# Editing a nanobody against an archaeal DUF192 protein

The target is a DUF192 domain-containing protein from Archaea, possibly a single domain of it: MALNNFTYTDERNKKRAIKVKRVSVFSTGLMFKRNSSPLLFDMGEYRTFSIHSLFCPRFKALWLDTEKKVVKIIDVKPWKLNLRGEGRYLLEIPLK

The starting binder is a nanobody of 118 residues: QVQLVESGGGLVQAGGSLRLSCAASGSTFIFDIMGWYRQAPGKQRDFLAVIAINGNTHYADSVKGRFTISRDNAKNTAYLQMNSLKVEDTAVYYCAAILRRVDFDLYWGQGTQVTVSS

The predicted pose of the binder on its target:
Amino acid sequence: MALNNFTYTDERNKKRAIKVKRVSVFSTGLMFKRNSSPLLFDMGEYRTFSIHSLFCPRFKALWLDTEKKVVKIIDVKPWKLNLRGEGRYLLEIPLK
Amino acid sequence: QVQLVESGGGLVQAGGSLRLSCAASGSTFIFDIMGWYRQAPGKQRDFLAVIAINGNTHYADSVKGRFTISRDNAKNTAYLQMNSLKVEDTAVYYCAAILRRVDFDLYWGQGTQVTVSS
């Protein structure tokens, strides 16, 4: 499984680079994972959507706009529903 | 159009058992998560149990050891085996299903009444 370099602009307007696994929106993502790489979801367009964290570890969720700038960050605890944001990309970074 | 249909509810004596079923219709997709909730009159809807597509489960503390969730992915059906039933288990039981984790829809069944008599 290959990791990809992904560059984004963080909430402080600084460029960041991170290695990610690109996954489809149909992926179970971080469900059942303990030591996953960061995951990148591409929605294909800027829109509002929700995620859940059932069966997931704790992670940071970043919604990114079409220019890959962070527009929302949530520190996600396990077993939560209705985690809502808007963006084109979702970046999920596992936390310890 | 996706519909979840519960069955297996009814009247049972305290100490007894019931098995609920939740069949999905109108969908060929296997849900990432299926689960069971219940709502007693005047109360909020309470979480009971969820089962993921890989078979992993999670239970509310109040039913752990008495209730068992299972699923048959080929039939797109979830089950709730309820043992050692108590009067306080009286409620409408709802099936829930989630197709995917990101950009998800939450589907609810119409509910099935379970009444536990002393």

The site has two neighboring parts. The binder's CDR1 and CDR2 loops rest on target M31, F32, L54, F55 and W79, a largely hydrophobic surface. Its CDR3 runs along target S50 to H52, reaching a nonpolar cluster around F41 and the charged residues R47 and E92.

Numbering is sequential along each chain, not by an antibody scheme, and every edit is to the binder. All structures here are computed, so each outcome is a prediction rather than a measurement.

## 1. What do D103→W and F104→Y do?

The variant ranks better than the start and becomes the running best. In CDR3, W103 gives up the salt bridge to target R47 and instead lies against M43, R47 and F49, keeping the backbone hydrogen bond to S50. Y104 retains the ring's contacts with target S50, I51 and H52 and adds hydrogen bonds to N82, as its new hydroxyl allows. Either edit could account for the gain.

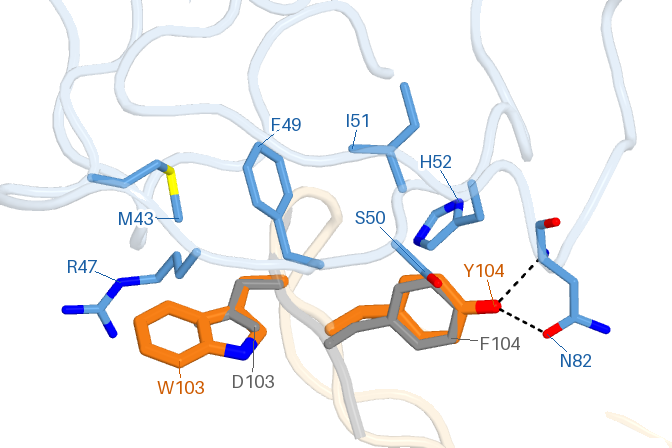
F104→Y and D103→W near target R47, F49, H52 and N82, with old side chains in gray, new ones in orange and target residues in blue. The close-ups each come from a single predicted structure, whose polar contacts are dashed; the text follows the consensus of the predictions, so the two can differ.

## 2. How do D32→E, I33→P and H58→F fare?

They score far below the running best. In CDR1, E32 reaches target M31, but P33 loses that contact and keeps only L54 and F55. F58, in CDR2, meets target W79 as histidine did. Proline's short, rigid ring may cover this hydrophobic patch poorly, though it is not tested alone.

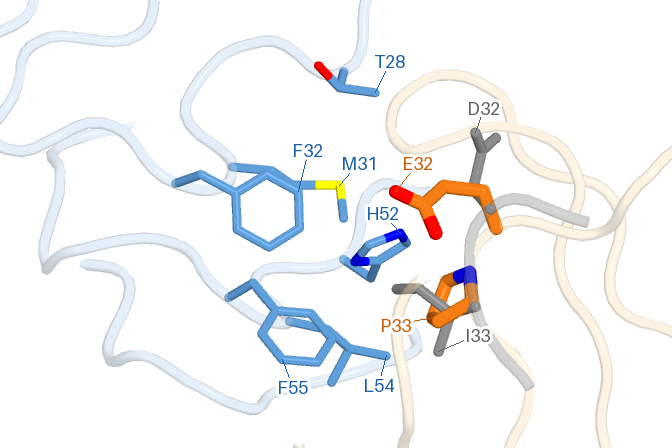
I33→P and D32→E beside target M31, L54 and F55.

## 3. What comes of D32→S, I51→E and A52→V?

This variant ranks far worse, and its placement on the target is too uncertain to read contacts from. Beforehand, binder D32 and I51 only graze the target, while A52 sits against target F32 and F55. Valine might crowd those rings, or glutamate might unsettle CDR2.

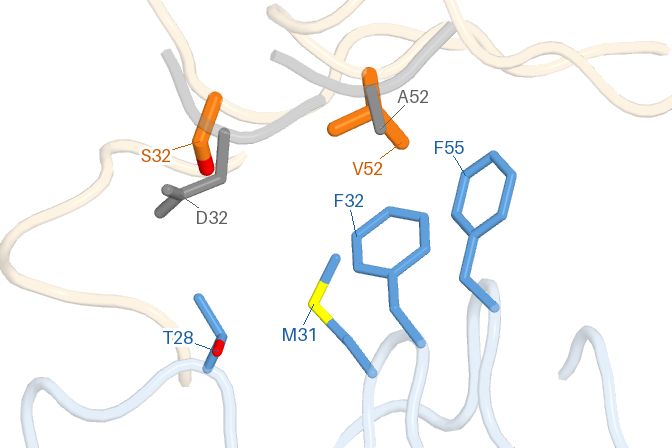
A52→V and D32→S with target T28, M31, F32 and F55.

## 4. How does R100→F pair with V102→M?

The pair is inferior by the score. F100 keeps arginine's contact with target F26 and the backbone hydrogen bond to H52. M102 picks up target V25 but leaves M43 and F49, two of the nonpolar residues around the valine. A compact, branched side chain may fit this cluster more closely than a long, flexible one.

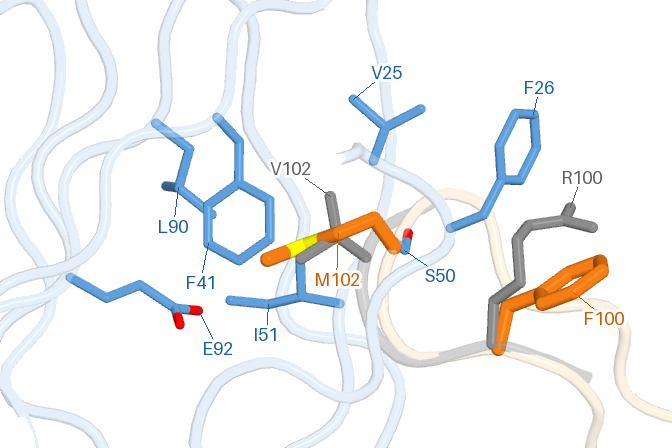
V102→M and R100→F among target V25, F26, F41, I51 and L90.

## 5. What happens with R100→T and R101→T?

The variant scores far below the running best. T100 hardly reaches target F26 or H52. T101 still makes hydrogen bonds, but loses the salt bridge to target E92 and the contact with C56, while binder W103 loses its backbone bond to target S50. Threonine has neither arginine's reach nor its charge, which plausibly matters at 101.

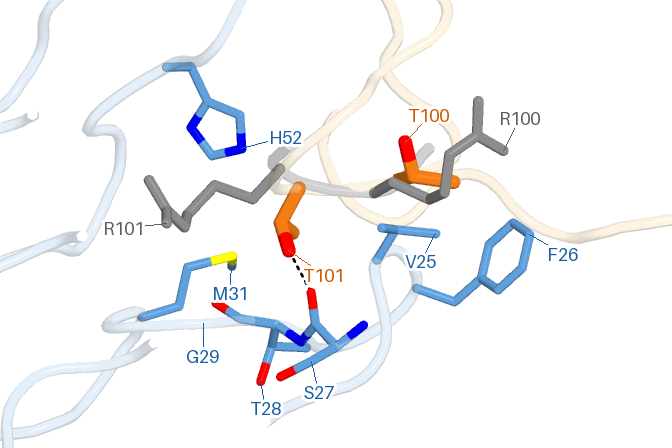
R101→T and R100→T near target F26, S27, T28, M31 and H52.

## 6. Where do D32→S, H58→Y and R100→L land?

Together they rank far worse. S32 makes no lasting contact, and Y58 takes over histidine's place against target W79. L100 still meets target F26 but lacks the backbone hydrogen bond to H52, and binder R101 slips away from target C56. These modest shifts do not clearly explain so large a drop.

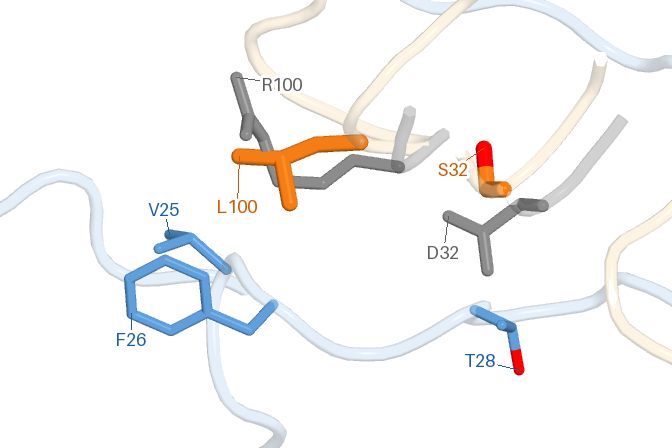
R100→L and D32→S with target V25, F26 and T28.

## 7. What about R100→L with V102→Q?

By the score, this variant is far inferior. Valine at 102 nestles among target F41, M43, F49, I51 and L90, whereas glutamine leaves them all and only brushes V25 and F26. L100 also has little hold on target F26. A polar amide is costly to bury among nonpolar groups, making Q102 the likelier cause.

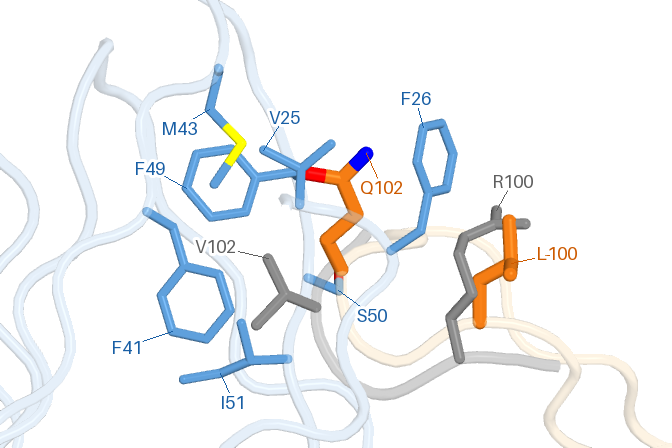
V102→Q and R100→L beside target F26, F41, M43, F49 and I51.

## 8. What is the effect of I33→K and V50→I?

The result ranks far worse. K33 keeps isoleucine's contacts with target M31, L54 and F55 and adds a hydrogen bond to H52, while binder I50 meets target F55 as valine did. The new bond may not repay the cost of stripping water from a charged group in a hydrophobic patch.

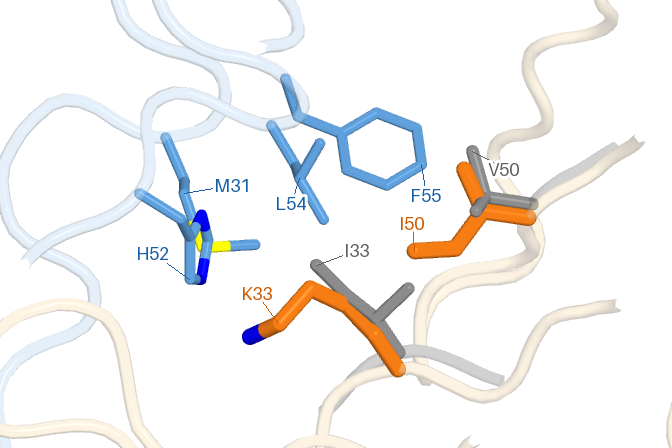
I33→K and V50→I against target M31, H52, L54 and F55.

## 9. How do I33→P and T57→V compare with the running best?

They score far below it. CDR2 position 57 only skims target F55 with either residue. P33 again loses target M31, and binder R100 again loses its backbone bond to target H52. The same losses in two different combinations suggest that proline is responsible.

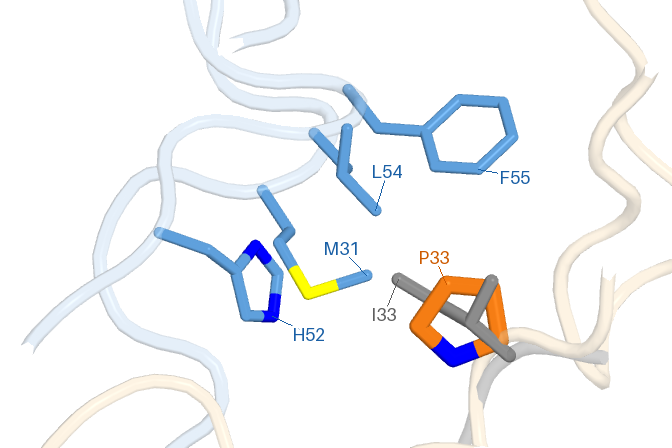
I33→P with target M31, H52, L54 and F55.

## 10. What do H58→I and R100→L bring?

This pair ranks worse. I58 keeps target W79 and adds F55, and this time L100 preserves both the contact with target F26 and the backbone bond to H52. With the interface apparently intact, the contacts leave the decline unexplained.

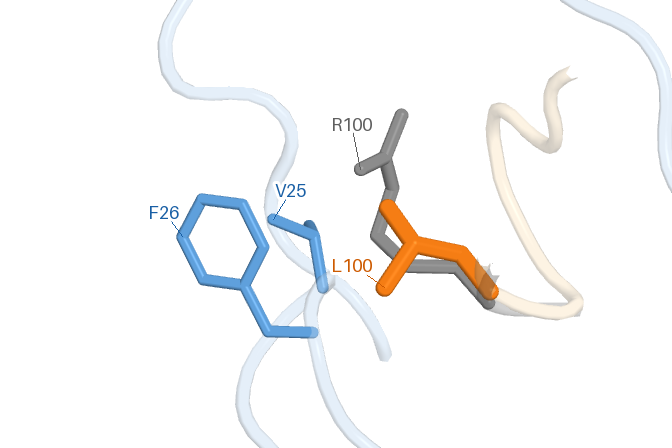
R100→L next to target V25 and F26.

## 11. How does H58→F combine with I98→M?

The combination is inferior by the score. F58 stays on target W79, and in CDR3 the longer M98 settles against target H52 and L81, which isoleucine only grazes. Added contact evidently does not ensure a better rank, and the cause of the loss is unclear.

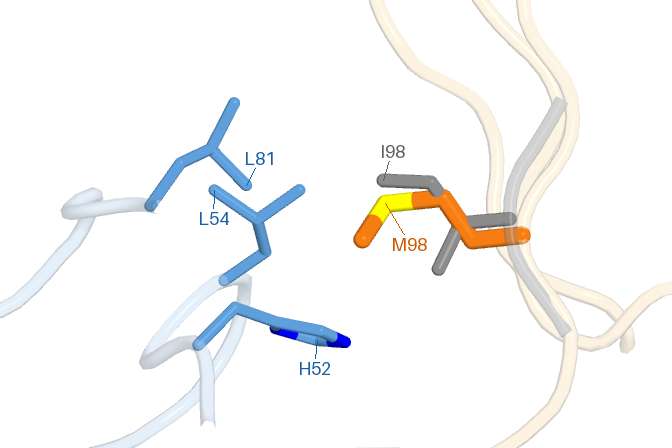
I98→M near target H52, L54 and L81.

## 12. What follows from T57→S and Y104→T?

The variant ranks about level with the running best, which stays in place. S57 remains at the fringe of target F55. T104 gives up the ring's contacts with target I51 and H52 and the bonds to N82, but hydrogen-bonds to the backbone of S50. That exchange may roughly balance, so an aromatic ring does not appear essential here.

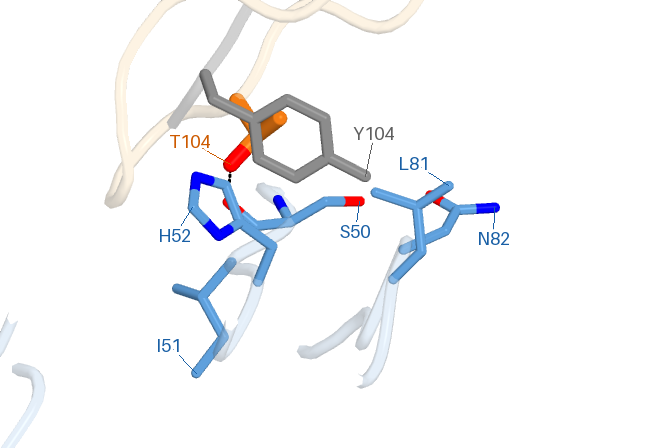
Y104→T with target S50, I51, H52 and N82.

## 13. What do D32→L and L106→M change?

The variant scores above the running best and replaces it. Where D32 only brushes target T28, L32 rests on M31. In CDR3, M106 reaches target L81, whereas leucine had no steady partner. Both edits extend nonpolar contact at the rim of the site, which may outweigh binder R101 losing its hydrogen bond to the backbone of target T28.

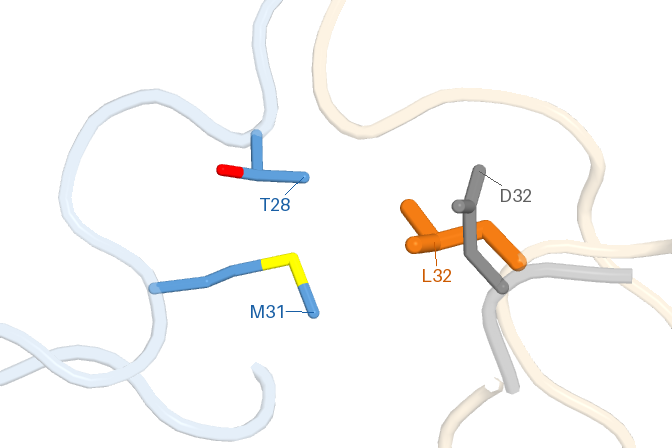
D32→L beside target T28 and M31.

## 14. How do A52→H and W103→G perform?

They rank far worse than the running best. The binder's new histidine keeps target F32 and F55 and adds M31, but binder N56 loses F55. G103 retains the backbone bond to target S50 while giving up tryptophan's contacts with V25, R47 and F49. Crowding in CDR2 and the missing side chain in CDR3 are both plausible causes.

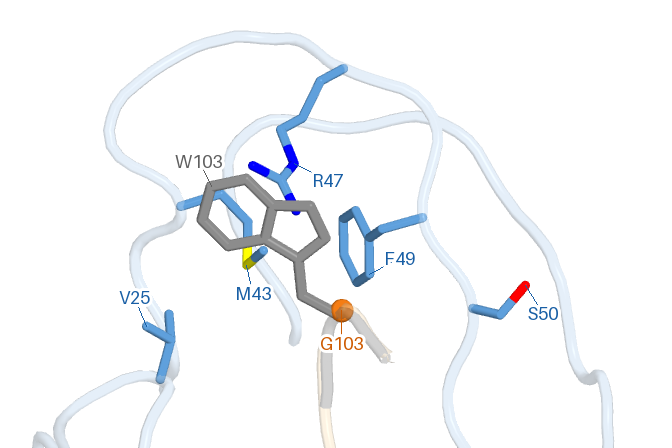
W103→G with target V25, R47, F49 and S50.

## 15. What results from I98→L and R100→G?

The variant is far inferior by the score. L98 touches target H52 just as isoleucine does, while G100 loses target F26 and the backbone bond to H52. Glycine may loosen the loop in this setting, but the two edits cannot be separated.

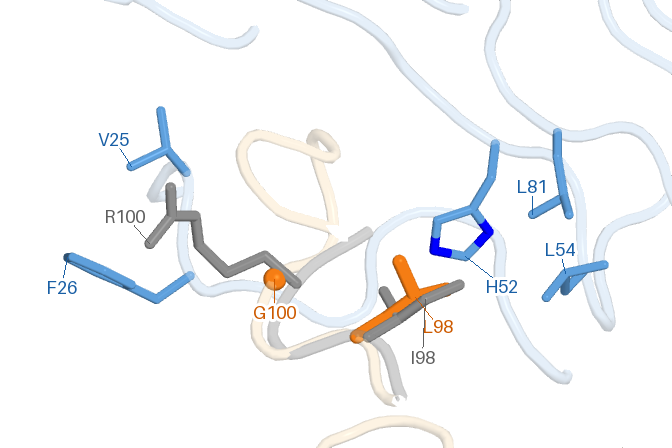
I98→L and R100→G near target F26, H52, L54 and L81.

## 16. How does the design respond to N56→S, R100→G and W103→D?

It ranks better, and the variant becomes the running best. In CDR2, S56 keeps target F55 but lets go of F32. D103, the original residue, restores the salt bridge to target R47 while touching M43 and F49.

G100 again gives up target F26, but here its backbone bond to H52 survives, and binder R101 regains its bond to target T28. Glycine's effect therefore seems to depend on the surrounding residues. The restored charge pair may help, though no edit earns sole credit.

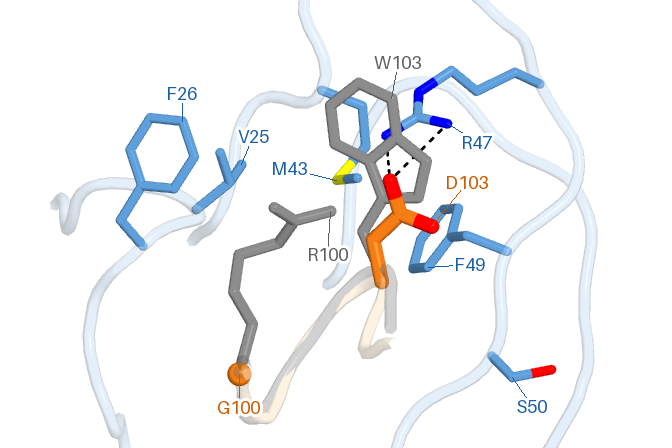
W103→D and R100→G among target F26, M43, R47, F49 and S50.

## 17. What happens with I33→M, A52→V and R101→T?

The variant scores far below the running best, and no reliable arrangement of the complex emerges. The edits replace binder I33 and A52 on the hydrophobic patch and remove the arginine that pairs with target E92. Each position has featured in earlier steep drops, so any of them could contribute.

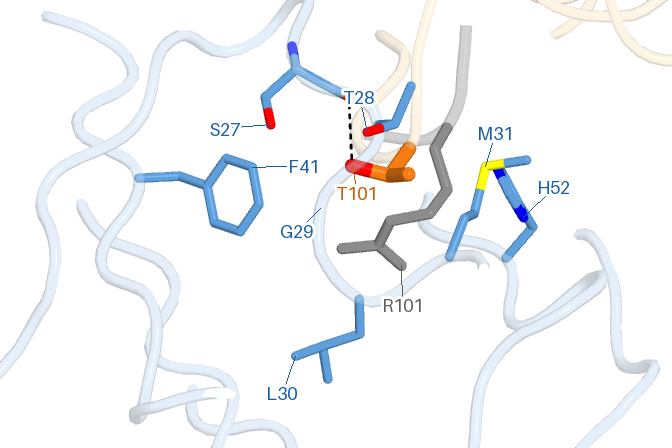
R101→T with target S27, T28, M31 and H52.

## What does this target want from a binder?

The overall best is variant 16, which ranks far better than the start and has a confidently predicted interface. It carries D32→L, N56→S, R100→G, F104→Y and L106→M, with position 103 back to aspartate.

Its sequence is: QVQLVESGGGLVQAGGSLRLSCAASGSTFIFLIMGWYRQAPGKQRDFLAVIAINGSTHYADSVKGRFTISRDNAKNTAYLQMNSLKVEDTAVYYCAAILGRVDYDMYWGQGTQVTVSS

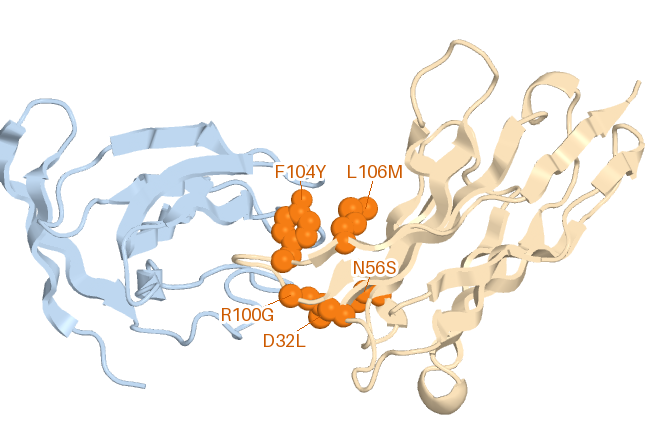
The whole final complex, with the target in pale blue, the binder in pale orange and side chains that differ from the start as orange spheres.

The predictions favor a CDR3 that pairs its backbone with target S50 and H52. Along that stretch, binder R101 supplies a long, positive side chain for target E92, and V102 a compact hydrophobic one for the cluster around F41. Position 103 can offer aspartate to target R47 or tryptophan to the surface around F49. Tyrosine at 104 reaches target N82, although a variant with threonine ranks similarly. Position 100 can do without a side chain in a design that keeps its backbone bond.

On the hydrophobic patch, the predictions favor binder I33 against target M31, L54 and F55, and a small A52 beside target F32 and F55. Nonpolar L32 and M106 extend the binder's rim toward target M31 and L81.

They disfavor proline or lysine at binder position 33, larger residues at 52, threonine at 101, glutamine or methionine at 102, and glycine at 103. No variant that replaces binder H58 improves the rank either. Because every edit comes with others, these preferences remain inferences from combinations.